User: I have a target, a cytotoxin from Thermodesulfobacteriota (perhaps only one domain of it), and an 87-residue minibinder to improve.
Target sequence: MDSKRTKAFKSLFNNLPDNIKESARKQYKVFLENQSHPSLRRKQVGSTRNNRFKVYEVTICMGYRATYFRDEDVYVWFWIGTHDSFDKRY
Starting binder: MTREELEEILEKIAEKMTDEELKELADIIEDTQAGFYDLEGKLIAAGIALGEFAEEYKTIKEILNFAFQDLYFLVLAERRYRKEAEQ

The two are predicted to dock like this:
Amino acid sequence: MDSKRTKAFKSLFNNLPDNIKESARKQYKVFLENQSHPSLRRKQVGSTRNNRFKVYEVTICMGYRATYFRDEDVYVWFWIGTHDSFDKRY
Amino acid sequence: MTREELEEILEKIAEKMTDEELKELADIIEDTQAGFYDLEGKLIAAGIALGEFAEEYKTIKEILNFAFQDLYFLVLAERRYRKEAEQ
């Protein structure tokens, strides 16, 4: 399984409180072991136009989420933050 | 103009770009988003919580993030489409 983090994801991660960073690291290890693990509560939250990229969300901890999309066999993590800051209206 | 209409226009523009131009645009978008979030982190670290301007900052952040994120996906979708067409 290949994973990448966008520059935006890295910046968002660096801004997180230390306890949230630790939760994110733990959940990423869970993701690597079992992408369907119940604690991840993984769900599709959107797709790009024409369904070329499906966007998935996983739970980091209460109030925090991370998102990725798949580009072939690569998982590309592009956003992490509070649930309230992710708005799909745009 | 609706968001859907804007996306259609941007898709048509992306279709006319070379693969090299699309790669450059994707890099620029990532740098811009990262720069914006790095600035946010520095403001927070300096104790500038934005106080009375917090809602305005949240609104600006949401606009910039969605605009650039949508464009980023459109660029990647066009590049993936071209790669699939070569197979």
């Amino acid at each position: 399984m290949d994973s990448k983090r966008t520059k935006a994801f890295k910046s968002l991660f660096n801004n997180l409180p230390d306890n949230i960073k630790e939760s994110a690291r733990k959940q990423y290890k869970v993701f690597l072991e079992n992408q369907s693990h119940p604690s991840l509560r993984r769900k599709q939250v959107g797709s790009t136009r024409n369904n070329r990229f499906k966007v998935y969300e996983v739970t980091i901890c209460m109030g925090y989420r991370a998102t990725y999309f798949r580009d072939e066999d690569v998982y590309v993590w592009f956003w992490i933050g509070t649930h309230d800051s992710f708005d799909k209206r745009y | 103009m609706t968001r859907e209409e804007l996306e259609e226009i941007l898709e048509k523009i992306a279709e006319k770009m070379t693969d090299e131009e699309l790669k450059e645009l994707a890099d620029i978008i990532e740098d811009t988003q990262a720069g914006f979030y790095d600035l946010e982190g520095k403001l927070i670290a300096a104790g500038i919580a934005l106080g009375e301007f917090a809602e305005e900052y949240k609104t600006i952040k949401e606009i910039l993030n969605f605009a650039f994120q949508d464009l980023y996906f459109l660029v990647l979708a066009e590049r993936r489409y071209r790669k699939e067409a070569e197979q």
Where does the binder sit?

Reply: Its second and third helices do most of the work. On helix 2, Glu30, Asp31, Gln33, Ala34, Tyr37 and Asp38 run along a target helix from Lys7 to Asn15. On helix 3, Gln69, Phe73 and Leu76 cover a greasy patch that includes the target's Phe53, Phe69 and Phe78, while Ala77, Arg80, Tyr81, Lys83 and Glu84 lie near its Arg52 and Glu72. Both the structures and the verdicts here are computed, the verdicts being read from modelled complexes; nothing has been measured, so real binding is unknown. Each round changes the best sequence so far, the parent sequence.

User: Round 1 combines Glu11→Asn, Ala34→Gln and Phe73→Tyr. What happens?

Reply: In the parent sequence, Glu11 only grazes the target's Arg49 and Asn50. Ala34 packs against Lys7, and its backbone hydrogen-bonds to Ser11. Phe73 is buried against Thr48, Val55, Phe69 and Phe78. The trio brings a large predicted loss, and the model no longer settles on a way for the binder to dock. One possible reason is that Tyr73 puts a polar hydroxyl into a mostly greasy pocket, but the three changes can't be separated.

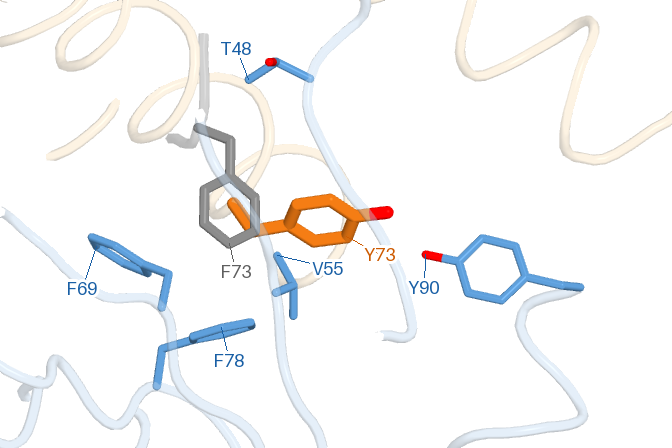
Phe73→Tyr beside the target's Thr48, Val55, Phe69, Phe78 and Tyr90, with the old side chain gray, the new one orange and the target's residues blue. Dashes in these pictures mark polar contacts in a single prediction; the description keeps to bonds found in a majority of the models.

User: Round 2 goes back to the parent sequence and makes Glu30→Leu, Phe73→Ile, Ala77→Met and Arg80→Gln.

Reply: Glu30 packs on the target's Thr6 and Lys7, and its side chain hydrogen-bonds to Lys7's backbone. Phe73 fills the greasy pocket, Ala77 rests on Arg52, and Arg80 packs on Phe53 while its side chain bonds to Arg52's backbone. The set is expected to be a much weaker binder, again without a dependable pose. Gln80 gives up a positive charge close to the target's acidic Glu72, which may contribute.

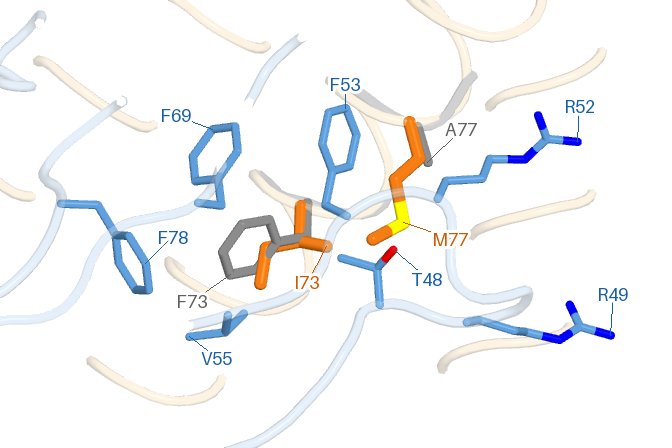
Phe73→Ile and Ala77→Met, laid onto the earlier design's pose, near the target's Thr48, Arg49, Arg52, Phe53, Val55, Phe69 and Phe78.

User: And round 3, with Glu8→Arg, Glu30→Lys and Arg80→Met?

Reply: Glu8 has no lasting contact in the parent sequence; Glu30 and Arg80 hold the places just described. Another large predicted loss follows, and the docking is too uncertain to read contacts from. Lys30 would sit near the target's Lys7, where two positive charges should repel, so that is a plausible part of the problem.

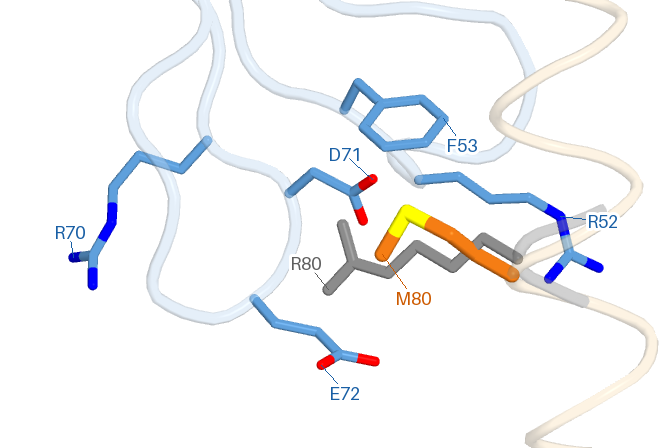
Arg80→Met, laid onto the earlier design's pose, near the target's Arg52, Phe53, Arg70, Asp71 and Glu72.

User: Round 4 swaps charged residues for small ones: Asp38→Thr, Glu40→Thr and Lys83→Gly.

Reply: Asp38 hydrogen-bonds to the target's Ser11, Glu40 just brushes Asn15, and Lys83 forms a salt bridge with Glu72. Together the changes carry a heavy predicted loss, with no trustworthy pose. Gly83 has no side chain to pair with Glu72, which probably hurts, though the other two changes may matter as well.

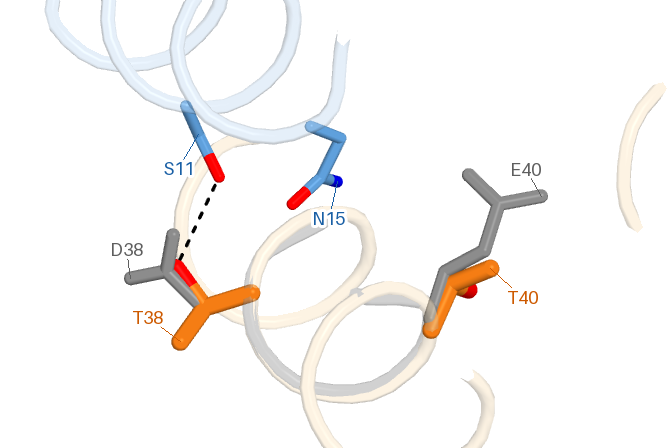
Asp38→Thr and Glu40→Thr near the target's Ser11 and Asn15.

User: In round 5 the parent sequence takes Glu30→Ser and Phe66→Tyr. Does it cope?

Reply: Glu30 has its packing and hydrogen bond at Lys7, while Phe66 lightly touches the target's Tyr90. The prediction is essentially level, so the parent sequence stays. Ser30 keeps only a faint touch on Lys7, Tyr66 reaches Phe86 and Tyr90 just as faintly, and Ala77 loses its packing on Arg52. Those losses don't show up in the verdict, and the contacts don't say why.

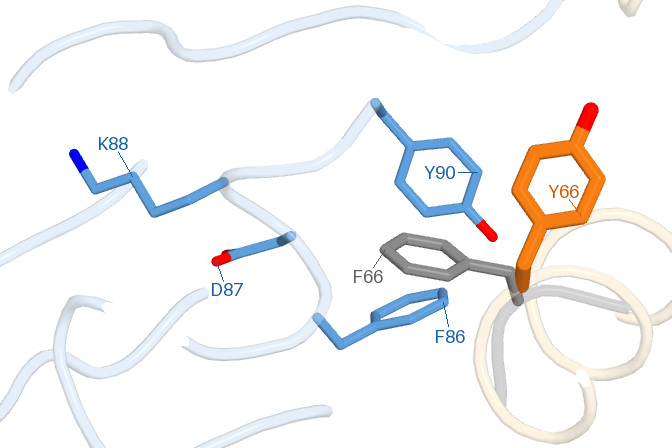
Phe66→Tyr near the target's Phe86, Asp87, Lys88 and Tyr90.

User: Round 6 makes Arg3→Asn, Glu30→Gln, Arg80→Met and Glu84→Asp.

Reply: Arg3 is idle at the interface. Glu30 works at Thr6 and Lys7, Arg80 at Arg52 and Phe53, and Glu84 forms a salt bridge with Arg52. The outcome is a clear predicted loss. Gln30 finds new hydrogen bonds, to Thr6 and to Ala8's backbone, and Lys83 pairs with Asp71. But Met80 now packs only on Asp71, and Asp84 touches nothing lastingly. Asp is one carbon shorter than Glu, perhaps too short to keep the pairing with Arg52.

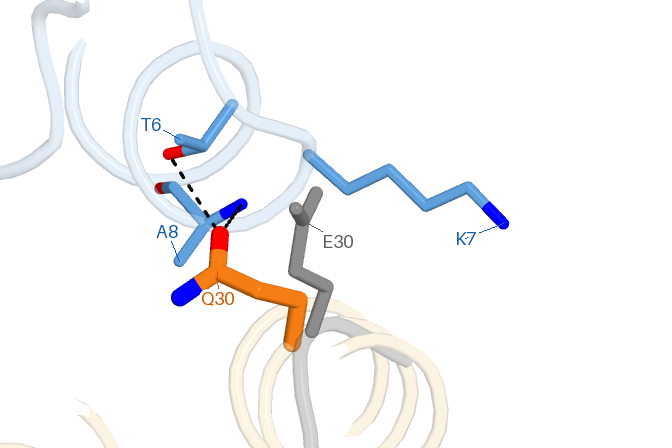
Glu30→Gln near the target's Thr6, Lys7 and Ala8.

User: Round 7 is a single change, Gln69→Asn.

Reply: Gln69 packs on the target's Phe78. Shortening it makes no real difference to the prediction, and the parent sequence is kept. Asn69 has only light contact with Phe78 and Tyr90, while Arg3 now packs on Arg89. Both residues are polar amides, so a mild effect is unsurprising.

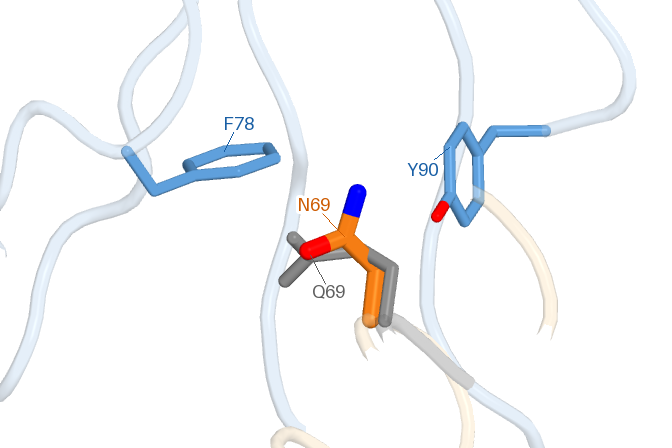
Gln69→Asn near the target's Phe78 and Tyr90.

User: Round 8 brings Glu8→Trp, Glu11→Arg, Phe73→Ile and Tyr81→His together.

Reply: Glu8 is free of the target, Glu11 grazes Arg49 and Asn50, Phe73 sits in the greasy pocket, and Tyr81 packs on Arg52. The combination is predicted to bind less well, and its pose can't be relied on. Arg11 would place a positive charge near the target's Arg49, a likely source of repulsion, but no single change can be blamed.

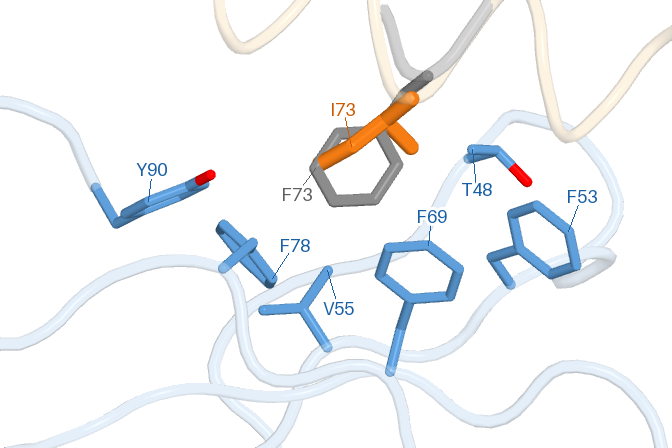
Phe73→Ile near the target's Thr48, Phe53, Val55, Phe69, Phe78 and Tyr90.

User: Round 9 tries Arg3→Lys, Glu30→Phe and Phe73→Ala.

Reply: Arg3 has no steady partner, Glu30 bonds and packs at Lys7, and Phe73 fills its pocket. A large predicted loss results, and the binder has no settled position. Ala73 is probably too small to fill the space Phe73 occupied, though Phe30 may also do harm.

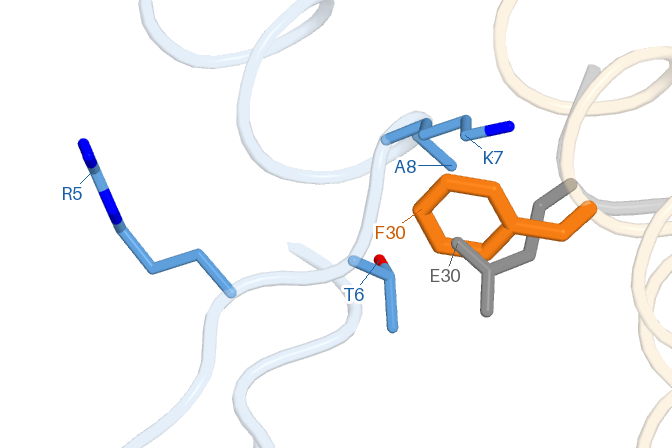
Glu30→Phe, laid onto the earlier design's pose, near the target's Arg5, Thr6, Lys7 and Ala8.

User: What about Asp27→Leu alone, in round 10?

Reply: Asp27 barely meets the target's Lys7. The verdict hardly moves, so the change isn't adopted. Leu27 makes no steady contact, and neighbouring Glu30 loses its packing and its hydrogen bond at Lys7. Meanwhile Asp70 gains a salt bridge with Arg89, which may offset some of that.

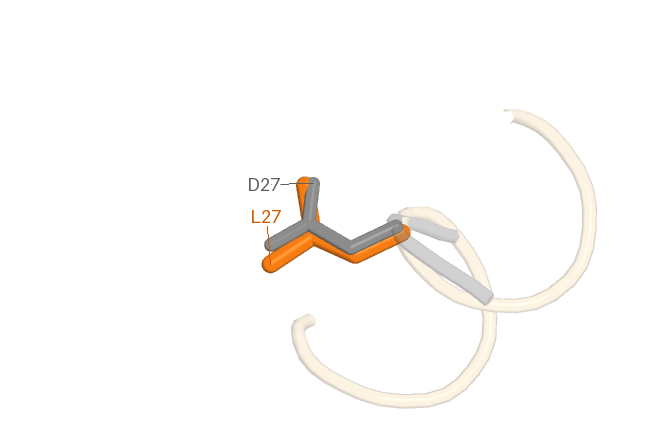
Asp27→Leu, with no target residue close enough to be drawn.

User: Round 11 makes Glu7→Arg, Asp31→Glu, Glu40→Met and Phe66→Ala.

Reply: Glu7 skims Arg49, Asp31 forms a salt bridge with Lys7, Glu40 brushes Asn15 and Phe66 touches Tyr90. This set is expected to be a weaker binder. Glu31 keeps the salt bridge and adds packing on Lys7, but Glu30 loses its contacts there. Arg7 and Met40 hold nothing steadily, and Ala66 just touches Arg89. Losing Phe66's greasy ring may be part of the cost.

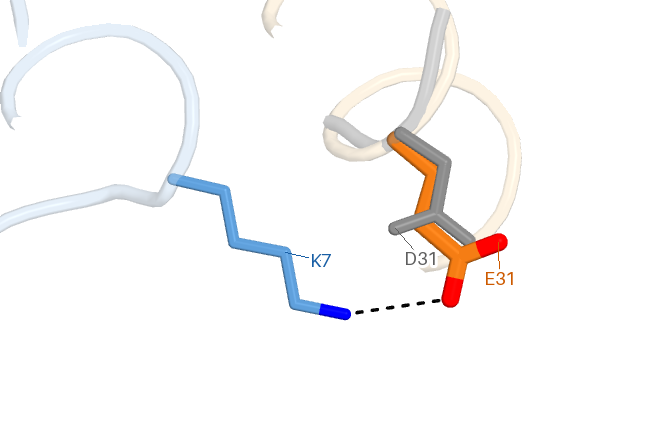
Asp31→Glu near the target's Lys7.

User: Round 12 changes only Asn65→Thr, on helix 3.

Reply: Asn65 has no steady contact in the parent sequence. Here there is a predicted gain, and Thr65 is carried forward. It lightly touches the target's Trp79, and Lys58 picks up a salt bridge with Asp84. Thr's methyl group may suit the tryptophan better than Asn's amide, but so slight a touch explains little.

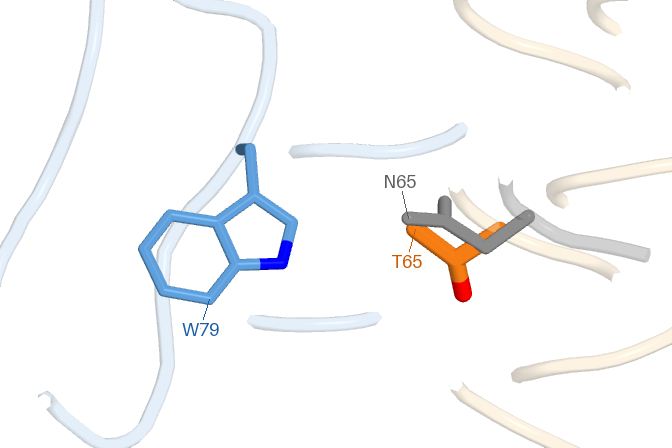
Asn65→Thr near the target's Trp79.

User: From that new parent sequence, round 13 makes Phe73→Leu and Leu76→Arg. A charge in the greasy patch?

Reply: Phe73 now packs on Thr48, Phe53, Phe69 and Phe78, and Leu76 on Phe53 and Phe69. The pair gives a further predicted gain and becomes the parent sequence. Leu73 keeps only Phe69. Arg76 holds both phenylalanines and adds a salt bridge with Asp71, despite lying near the like-charged Lys4. Arginine's long chain can pack while its charge pairs with an acid, a likely benefit, though the two changes weren't tested apart.

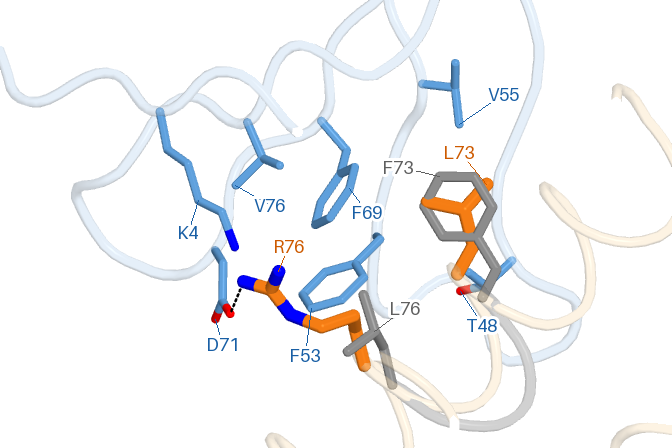
Phe73→Leu and Leu76→Arg near the target's Lys4, Thr48, Phe53, Val55, Phe69, Asp71 and Val76.

User: Round 14 is Lys58→Ile alone.

Reply: Lys58 has no steady contact in this parent sequence, its link to Asp84 having gone. The prediction stays flat and the lysine remains. Ile58 finds no partner either, which fits the absence of an effect.

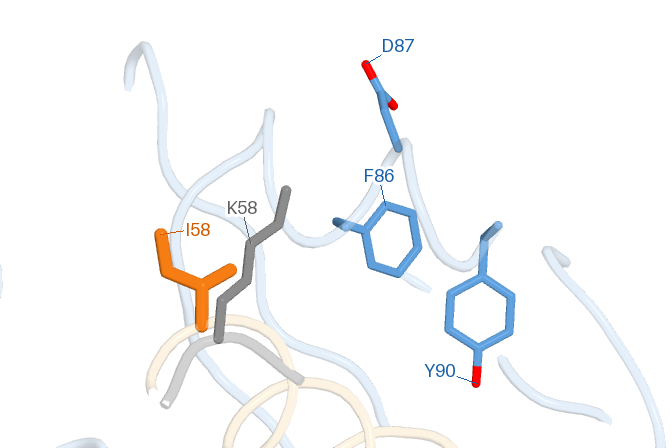
Lys58→Ile near the target's Phe86, Asp87 and Tyr90.

User: Round 15 combines Gly41→Ser, Lys61→Glu and Tyr81→Lys.

Reply: Gly41 grazes Asn15, Lys61 is uninvolved, and Tyr81 packs on Arg52. The predicted loss is large. None of the three new residues makes a steady contact, and the whole binder shifts, so Tyr37 loses Ser11, Gln69 loses Trp79 and Ala77 loses Thr48. Lys81 doesn't replace the packing of Tyr81's ring, which may weaken that corner.

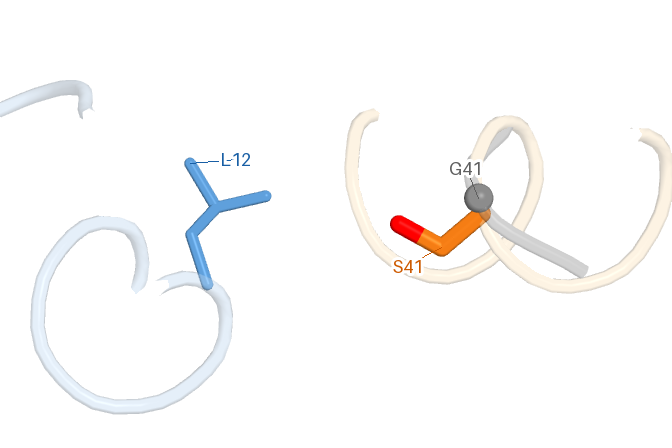
Gly41→Ser near the target's Leu12, with the old binder laid onto the new pose.

User: Round 16 makes Glu30→Asp, Ile44→Met and Tyr81→Arg.

Reply: Glu30 now has a salt bridge with the target's Lys4 besides its contacts at Thr6 and Lys7; Ile44 is unengaged and Tyr81 lies on Arg52. The trio is expected to be a stronger binder and is carried forward. Asp30 gives up Lys4 but still packs on Thr6 and Lys7, and hydrogen-bonds to the backbones of Lys7 and Ala8. Met44 grazes Asn15, and Arg81 still packs on Arg52. Keeping a negative charge beside Lys7 probably helps, but the gain belongs to the set.

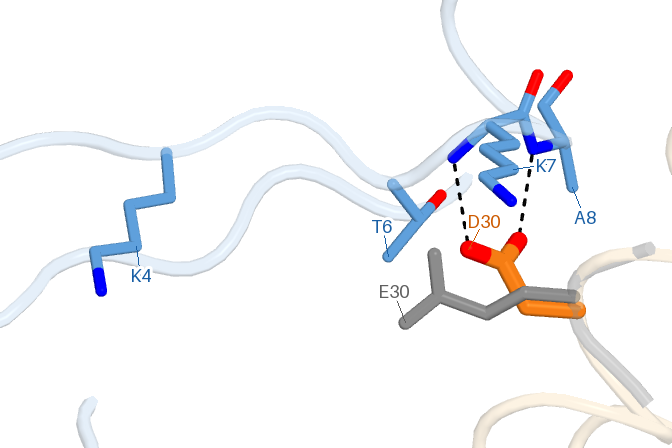
Glu30→Asp near the target's Lys4, Thr6, Lys7 and Ala8.

User: Round 17 makes Glu11→Asn, Ile48→Leu, Glu62→Asp and Gln69→Asn.

Reply: Glu11 has a salt bridge with Arg49, Ile48 touches nothing, Glu62 grazes Ser85, and Gln69 packs on Phe78 and hydrogen-bonds to Arg89. Trading these away still yields a predicted gain, and the four changes enter the parent sequence. Asn11 packs on Arg49, Asn69 stays on Phe78, and Asp62 packs on and hydrogen-bonds to Ser85. Phe66 also gains Trp79, and Leu73 gains Phe78. Asp62's new polar contact with Ser85 is a reasonable partial explanation.

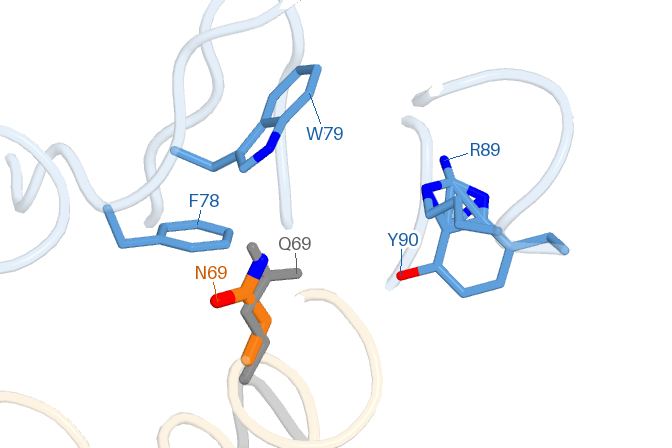
Gln69→Asn near the target's Phe78, Trp79, Arg89 and Tyr90.

User: Round 18 tests Arg80→Lys by itself.

Reply: Arg80 packs on Arg52, Phe53 and Glu72, with salt bridges to Asp71 and Glu72. Swapping it leaves the prediction about where it was, so arginine stays. Lys80 keeps both salt bridges and the packing on Arg52 and Phe53. The preserved positive charge likely explains the tolerance.

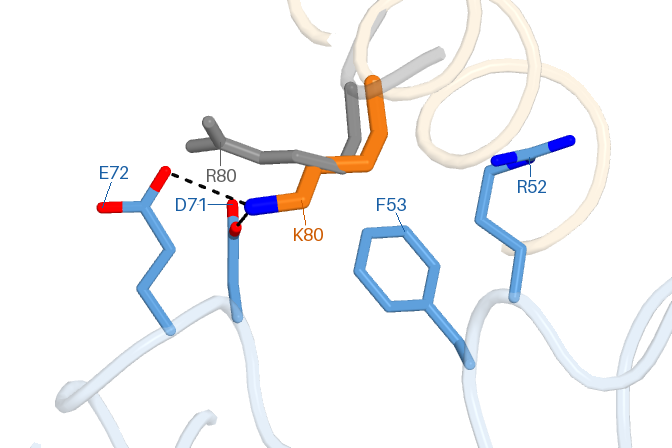
Arg80→Lys near the target's Arg52, Phe53, Asp71 and Glu72.

User: So which sequence comes out on top?

Reply: The one from round 17, with a large predicted gain over the starting design.
Best design: MTREELEEILNKIAEKMTDEELKELADIIDDTQAGFYDLEGKLMAAGLALGEFAEEYKTIKDILTFAFNDLYLLVRAERRRRKEAEQ

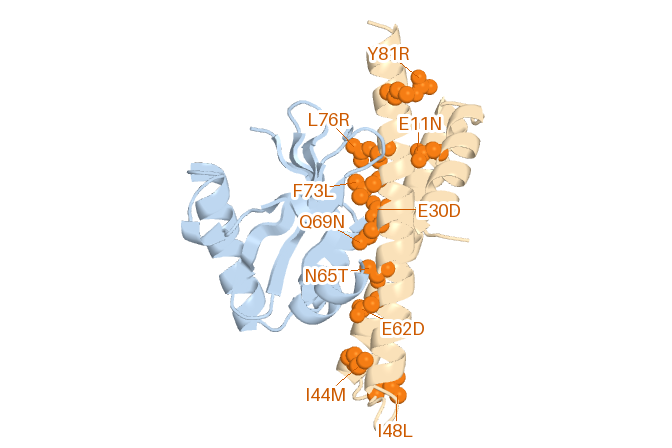
The whole final complex, with the target pale blue, the binder pale orange and the side chains that differ from the start shown as orange spheres.

User: What does this target want from a binder?

Reply: The predictions favor a helix lined with acids and small residues against the target's Lys7–Asn15 helix. Asp31 pairs with Lys7, Asp38 bonds to Ser11, and Ala34 and Tyr37 fit closely. At position 30, Asp sits in a winning set, while Leu, Lys and Phe appear only in heavily losing ones; Ser, tried with Tyr66, is neutral.

On helix 3, position 73 wants a greasy side chain. Leu works alongside Arg76, whereas Tyr, Ile and Ala occur only in losing sets. Arg76 suits the spot between the phenylalanines and Asp71. Position 80 needs a positive charge near Asp71 and Glu72: Lys does as well as Arg, but sets with Gln or Met lose. At 81, Arg is in a winning set, and His and Lys are in losing ones, so charge alone isn't the answer. Glu84 pairs with Arg52, and Asp there comes with a loss. Near Ser85 and Trp79, Asp62, Thr65 and Phe66 look favorable.

Avoid adding positive charge beside Lys7 or Arg49, and avoid stripping side chains from the salt bridges. Most of these lessons come from grouped changes, so they are leads to test one at a time.